The target is a PilZ domain-containing protein from Gammaproteobacteria.

Target sequence: MEHRFGRRHDVQLTTRIHLDQSRPLVAFTRNISRHGLNLPLTHPDLEPHRMVEVTISDPGEEHHWRTRALVIHSSERKGTGLVLAKDLPEDFYRDVTGFGRRLQG

Starting nanobody, numbered sequentially along the chain: EVQLVESGGGQVETGGSLRLSCQASGSEHNWPHHAWFRQRPGKEREFVATIAEFMYFGTYGSSVKGRFTISRDNAKSTVYLQMNSLKPEDTAVYYCYASITVTYSWGQGTQVTVSS

Backbone model:
Amino acid sequence: MEHRFGRRHDVQLTTRIHLDQSRPLVAFTRNISRHGLNLPLTHPDLEPHRMVEVTISDPGEEHHWRTRALVIHSSERKGTGLVLAKDLPEDFYRDVTGFGRRLQG
Amino acid sequence: EVQLVESGGGQVETGGSLRLSCQASGSEHNWPHHAWFRQRPGKEREFVATIAEFMYFGTYGSSVKGRFTISRDNAKSTVYLQMNSLKPEDTAVYYCYASITVTYSWGQGTQVTVSS
């Protein structure tokens, strides 16, 4: 595990949470790390400790990363925190976090 | 900076038991969210167990429910994973995870090997 301690980056990516028979919940991430993300949403079916399937998309919506995630917490104040079963691809993660830094202005 | 240090891994025969410990060091000792994950080489990280700050009980992955128990001792800044009735399928590197706000930490991993 590289980078075992860290902080999440303020990067907005479209994320879809797939629940059973309903349409996916959609939100932009509040922040991300390579293994996790926070979404500014809550839902009765997003109970802490539940495993859900998610799709994370790059800003251009050209690439989609689908994986399972653990709901670590979910509350109105803190939003929903997720830990991914598979890390975001390294090149994808570098692009979206480095890309945000280049857009300062 | 907070480090998580796992211990208690090793080799055990099928049907045996092990207890893993995850101790937090540094300036933050009692993290609200802890989890255990495991991973075999070339496989996805698998959820094992999780416990939250105000919960008296954990939640478990289906493959370990009834056999594993997660607990916490806030006085020692330590989270435990009691693993009973171990099977060869439980062989993996086990990782402790903790988070608070935007900050997170993973342990280095501890190997558990269950022989036939």

All structures and changes in binding described here are computed predictions, not measurements.

## Step 1: A35W

Binder Ala35, in CDR1, only grazes target Leu70. Replacing it with tryptophan is computed to be strongly unfavorable, and the starting design remains the current lead. The variant cannot be placed reliably on the target, possibly because the indole has no room here.

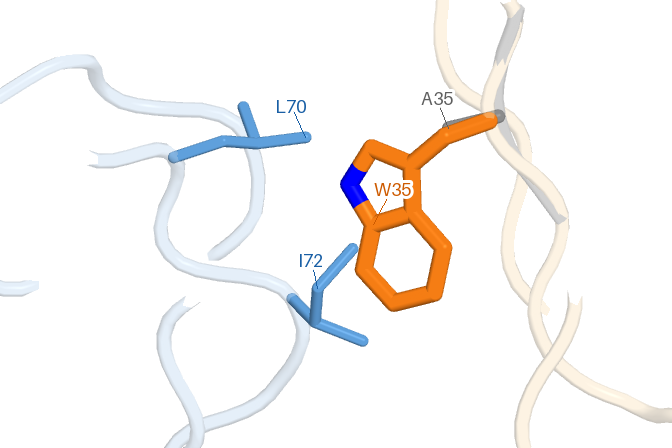
A35W overlaid on the earlier design's pose near target Leu70 and Ile72, with the old side chain gray, the new one orange and target residues blue. Here and below, any dashes link polar atoms that lie close in one sampled model; the text follows the consensus of the predictions, so the two can differ.

## Step 2: Y104E

Binder Tyr104, in CDR3, lies against target Phe5, Gly6, Arg7, Arg8, Ser33 and His35, and its backbone hydrogen-bonds to that of Gly6. With glutamate, predicted affinity falls sharply. No dependable binding mode emerges, suggesting that a negative charge cannot replace the ring's broad packing, even beside arginines.

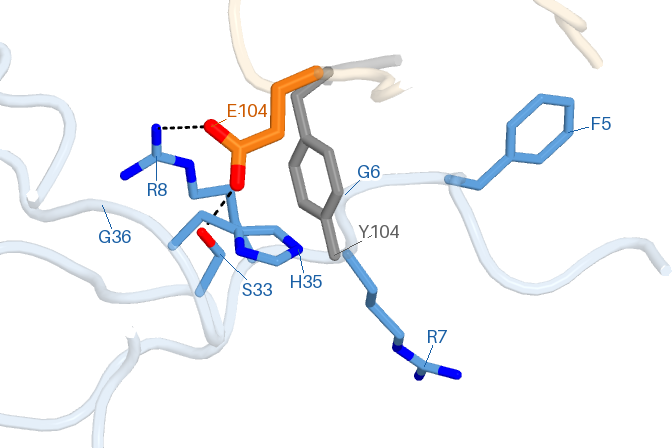
Y104E with target Phe5, Gly6, Arg7, Arg8, Ser33 and His35.

## Step 3: P32E

Pro32, in the binder's CDR1, has no stable contact with the target. The glutamate variant ranks higher and becomes the current lead. Glu32 forms a salt bridge with target Lys78, the likely source of the gain. Elsewhere, binder Glu44 gains contact with target Ala85, while binder Tyr97 loses contact with target Ile72.

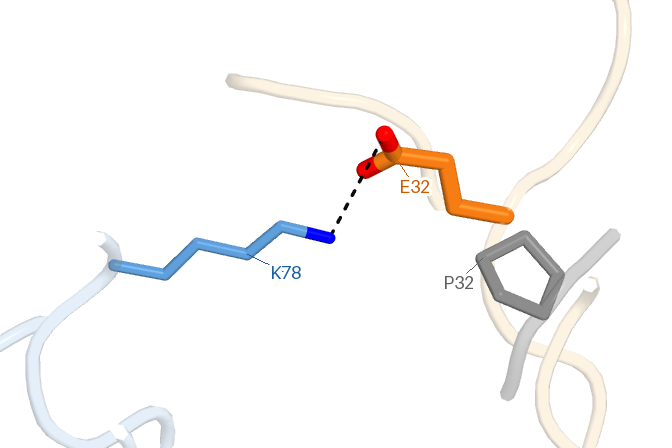
P32E with target Lys78.

## Step 4: T101E

Binder Thr101, in CDR3, makes only marginal contact with target Arg8. Predicted affinity rises with glutamate, and the edit is carried forward. The backbone of Glu101 now hydrogen-bonds to Arg8. No salt bridge appears, so the benefit may come from a better-seated loop or a general attraction to this basic surface.

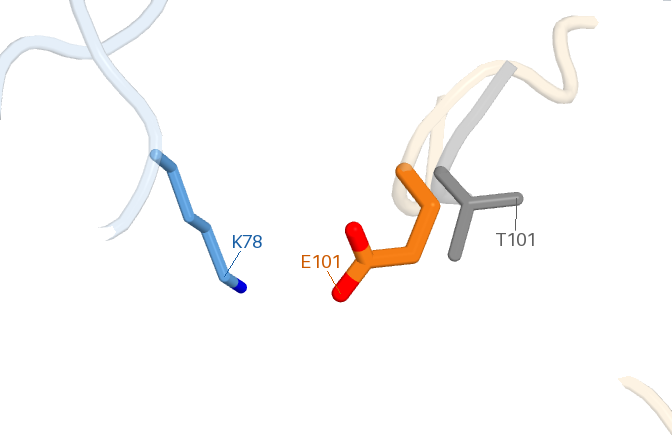
T101E with target Lys78.

## Step 5: V102R + Y104Q

In CDR3, Val102 rests on target Arg7 and pairs backbones with Arg8, while Tyr104 covers target Phe5 to Arg8, Ser33 and His35. The double variant ranks far lower than the current lead, and its placement is uncertain. Losing the ring and adding a positive charge beside target arginines are both plausible causes, which this step cannot separate.

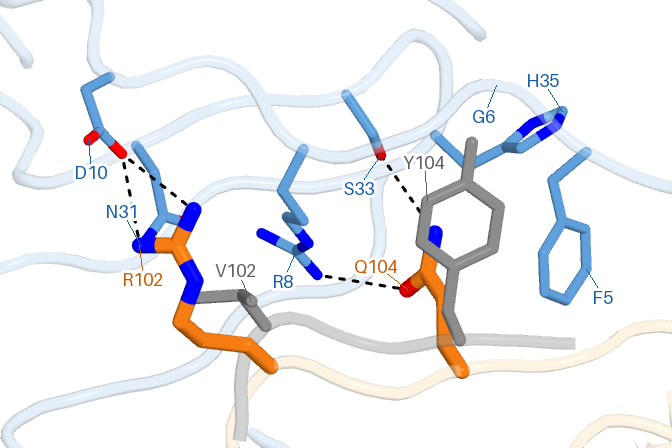
V102R + Y104Q with target Phe5, Gly6, Arg8, Ser33 and His35.

## Step 6: H33Q

Binder His33, in CDR1, sits against target Ile72 and His73. Glutamine leaves predicted affinity essentially unchanged and is not adopted. It touches the same residues, so a polar side chain of similar reach seems to serve as well as the imidazole.

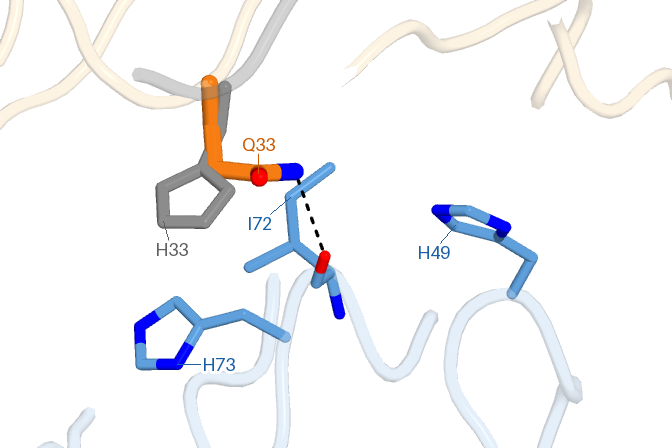
H33Q with target His49, Ile72 and His73.

## Step 7: T50S

Binder Thr50, in CDR2, is in contact with target His49. Predicted affinity is lower with serine, so threonine stays. Ser50 makes no lasting contact, which suggests that the threonine methyl group provides the packing against the histidine.

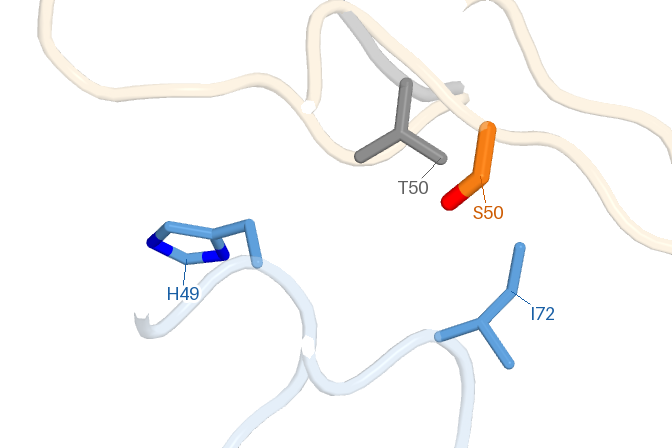
T50S with target His49 and Ile72.

## Step 8: T103N

Binder Thr103, in CDR3, touches target Phe5 and hydrogen-bonds to Arg7. The asparagine variant ranks about level with the current lead and is not kept. Asn103 only brushes target Gly6 and Arg7, and binder Val2 also loses contact with Phe5. These interactions apparently contribute little.

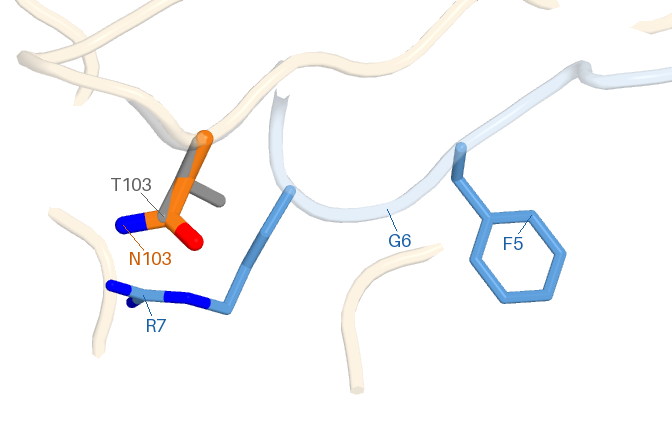
T103N with target Phe5, Gly6 and Arg7.

## Step 9: Y104S

Serine replaces binder Tyr104, whose ring lies among target Phe5 to Arg8, Ser33 and His35. The edit is computed to be highly unfavorable, and no trustworthy complex results. Serine retains a hydroxyl but probably leaves most of the ring's space empty.

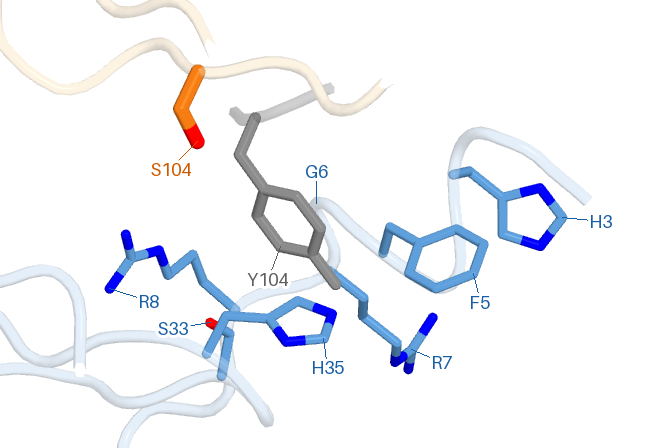
Y104S with target Phe5, Gly6, Arg7, Arg8, Ser33 and His35.

## Step 10: S99E

Binder Ser99, in CDR3, does not consistently touch the target. With glutamate, predicted affinity is higher, and this variant becomes the current lead. Glu99 forms a salt bridge with target Arg8 and lies against Ile72, while binder Tyr97 gains a hydrogen bond to target His35. As at position 32, pairing an unused position with a basic residue probably explains the gain.

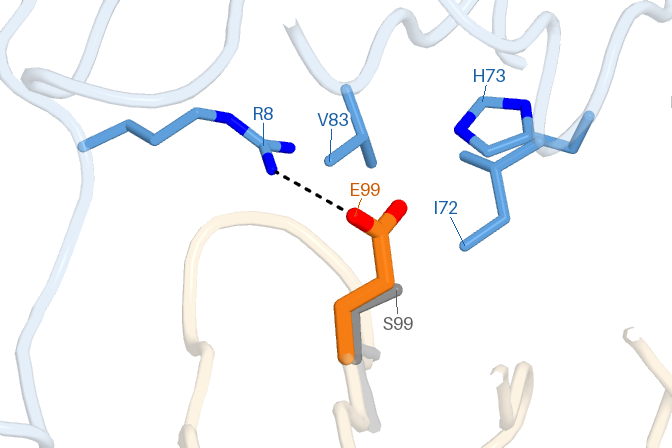
S99E with target Arg8, Ile72, His73 and Val83.

## Step 11: S105Q

Binder Ser105, at the end of CDR3, lightly touches target Arg4 and Phe5. The glutamine variant ranks lower and is set aside. Gln105 makes fuller contact with Phe5, so the contacts do not explain the loss.

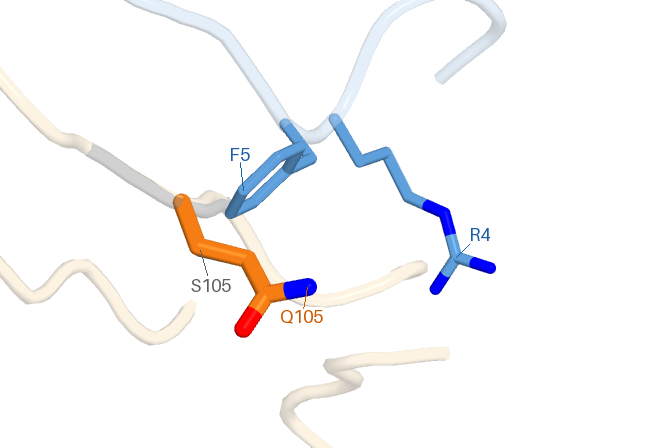
S105Q with target Arg4 and Phe5.

## Step 12: E99D

Binder Glu99 pairs with target Arg8 and touches Ile72. Shortening it to aspartate is computed to be roughly neutral, and glutamate is retained. Asp99 keeps the salt bridge but no longer reaches Ile72, and binder Tyr97 loses both its Ile72 contact and its hydrogen bond to target His35. The charge pair therefore seems to be what matters at position 99.

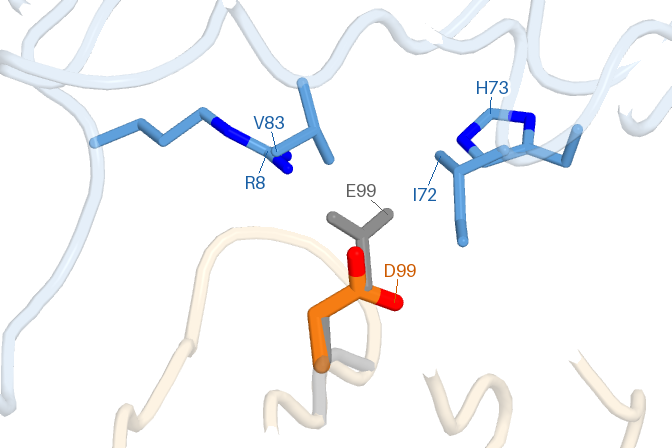
E99D with target Arg8, Ile72, His73 and Val83.

## Step 13: Y104I

Isoleucine takes the place of binder Tyr104 against target Phe5 to Arg8, Ser33 and His35. Predicted affinity falls steeply, and the binding mode is left unresolved. Hydrophobicity alone appears insufficient, as a branched side chain cannot reproduce the flat ring or its hydroxyl.

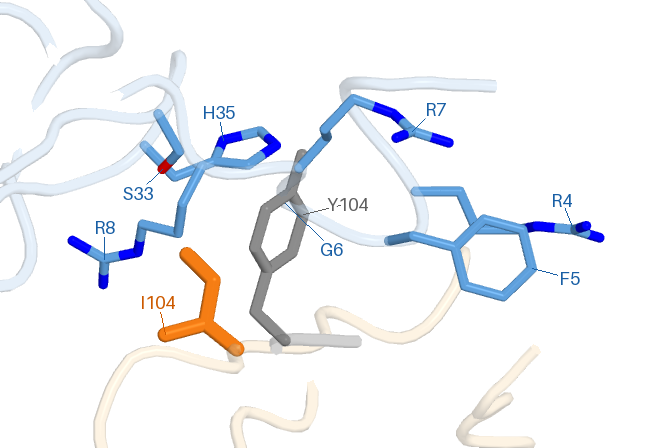
Y104I with target Phe5, Gly6, Arg7, Arg8, Ser33 and His35.

## Step 14: Y97D + T103K

In CDR3, Tyr97 contacts target His35, Ile72 and Val83, with a hydrogen bond to the histidine, while Thr103 touches Phe5 and hydrogen-bonds to Arg7. Together the edits are computed to be very unfavorable, and the variant has no reliable placement. Aspartate puts a charge against a largely nonpolar patch and lysine may repel Arg7, so either could be responsible.

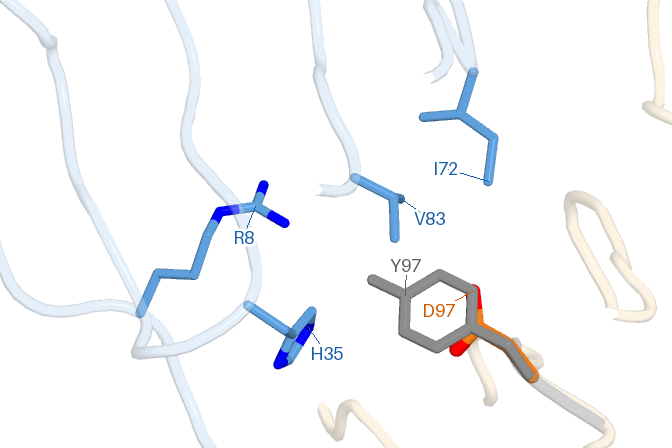
Y97D overlaid on the earlier design's pose, with target Arg8, His35, Ile72 and Val83.

## Step 15: A52V + T59A

In the binder's CDR2, Ala52 has no persistent target contact, while Thr59 touches and hydrogen-bonds to target His49. Predicted affinity rises, and both edits enter the current lead. Val52 still does not engage the target, Ala59 touches His49 without the hydrogen bond, and binder Glu99 loses contact with target Ile72. The contacts do not account for the gain, and neither edit can be credited alone.

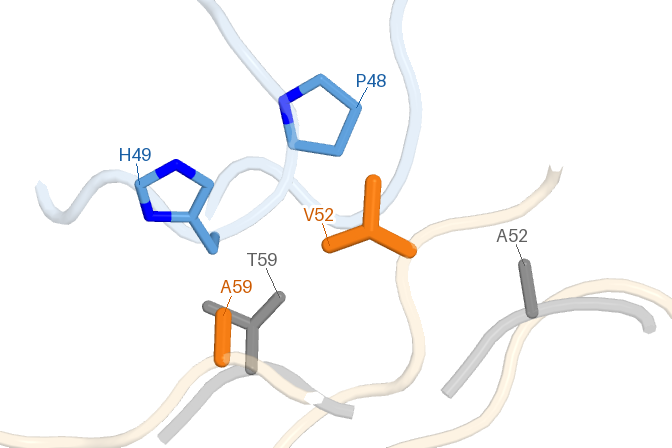
A52V + T59A with target Pro48 and His49.

## Step 16: Y104D

Aspartate replaces binder Tyr104, which spans target Phe5 to Arg8, Ser33 and His35. The variant ranks far below the current lead. Asp104 keeps the backbone bond to Gly6 and contact with His35, and adds a salt bridge to Arg8 and a hydrogen bond to Ser33. However, packing against Phe5 to Arg8 is gone, and binder Tyr95 and Tyr97 lose contact with target Met1 and His35, respectively. The new polar bonds apparently cannot compensate for the ring.

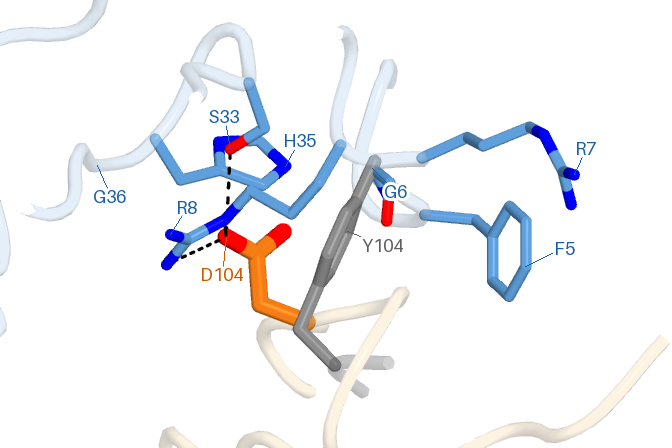
Y104D with target Phe5, Gly6, Arg7, Arg8, Ser33 and His35.

## Step 17: Y97W + E101D

Binder Tyr97 rests against target His35, Ile72 and Val83, and the backbone of binder Glu101 hydrogen-bonds to target Arg8. Although both edits are chemically conservative, predicted affinity is much lower, and no convincing complex is obtained. Tryptophan may crowd the site or aspartate may disturb the loop, but neither is tested alone.

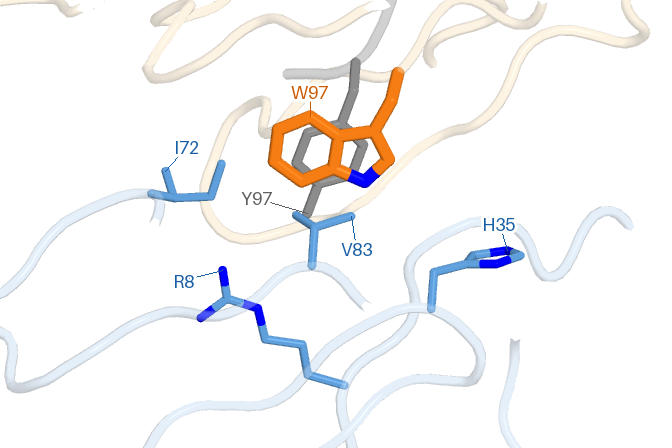
Y97W overlaid on the earlier design's pose, with target Arg8, His35, Ile72 and Val83.

## Step 18: E101P

Proline replaces binder Glu101, whose main chain hydrogen-bonds to target Arg8. The edit is computed to be unfavorable and is dropped. Pro101 merely skims target Arg8 and Asn31. Binder Tyr97, Val102 and Thr103 lose their packing against target His35, Arg7 and Phe5, respectively, although Thr103 gains a hydrogen bond to the Gly6 backbone. Proline removes the charge and probably reshapes CDR3.

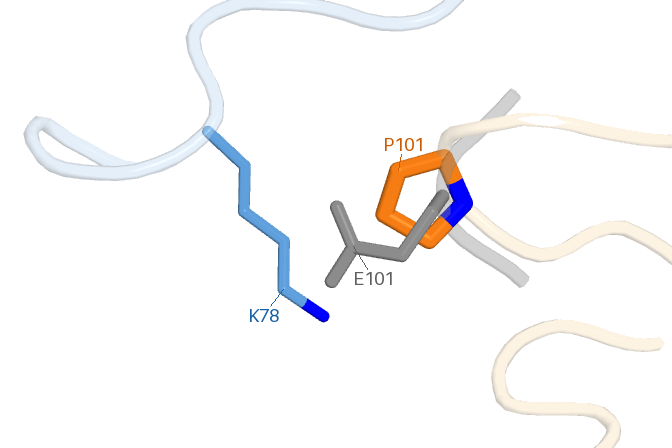
E101P with target Lys78.

## Step 19: T103G

Glycine replaces binder Thr103, which touches target Phe5 and hydrogen-bonds to Arg7. Predicted affinity falls markedly, so the current lead stands. Gly103 only grazes target Gly6 and Arg7. Binder Glu101 loses its bond to target Arg8, and binder His33 and Phe47 lose contact with target Ile72 and Met51, respectively. Since asparagine gives up the same local contacts at no evident cost, the likelier cause is that glycine makes the loop too flexible.

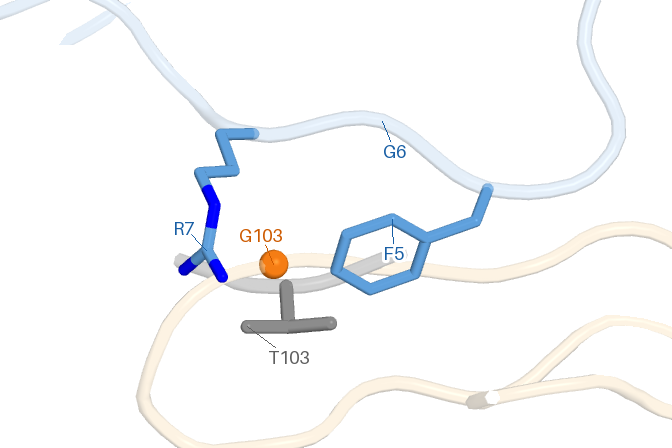
T103G with target Phe5, Gly6 and Arg7.

## Final design and target preferences

The best design carries P32E + A52V + T59A + S99E + T101E. It ranks far higher than the starting nanobody, and its interface is predicted with confidence.

Final sequence: EVQLVESGGGQVETGGSLRLSCQASGSEHNWEHHAWFRQRPGKEREFVATIVEFMYFGAYGSSVKGRFTISRDNAKSTVYLQMNSLKPEDTAVYYCYAEIEVTYSWGQGTQVTVSS

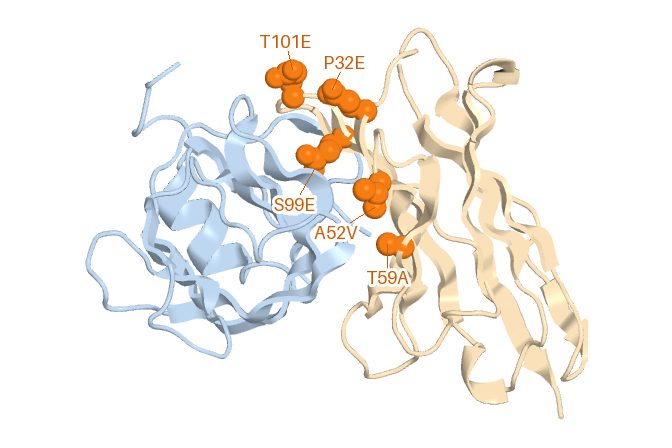
The final complex, with the target pale blue, the binder pale orange and side chains that differ from the start as orange spheres.

The predictions favor a binder that runs alongside the target's N-terminal segment, with Val102, Tyr104 and Trp106 pairing backbones with target Arg8, Gly6 and Arg4. Position 104 appears to need its ring, since every replacement tried is strongly unfavorable, although no other aromatic residue is tested. Tyr97, against target His35, Ile72 and Val83, also seems worth keeping, though it is changed only alongside other edits. The unedited framework adds nonpolar contacts from Phe37 and Phe47 around target Leu70, and a salt bridge from Arg45 to target Asp87.

Around this core, the predictions favor acidic binder side chains: glutamate at 32 for target Lys78, glutamate or aspartate at 99 for target Arg8, and glutamate at 101. Near target His49 they prefer threonine to serine at 50 and favor Val52 and Ala59 as a pair. Position 33 tolerates glutamine and position 103 asparagine.

They disfavor tryptophan at 35, proline at 101, glycine at 103 and glutamine at 105. Positive charge at 102 or 103 is suspect but never isolated, and even a new salt bridge is predicted to be a poor trade for the packing of Tyr104.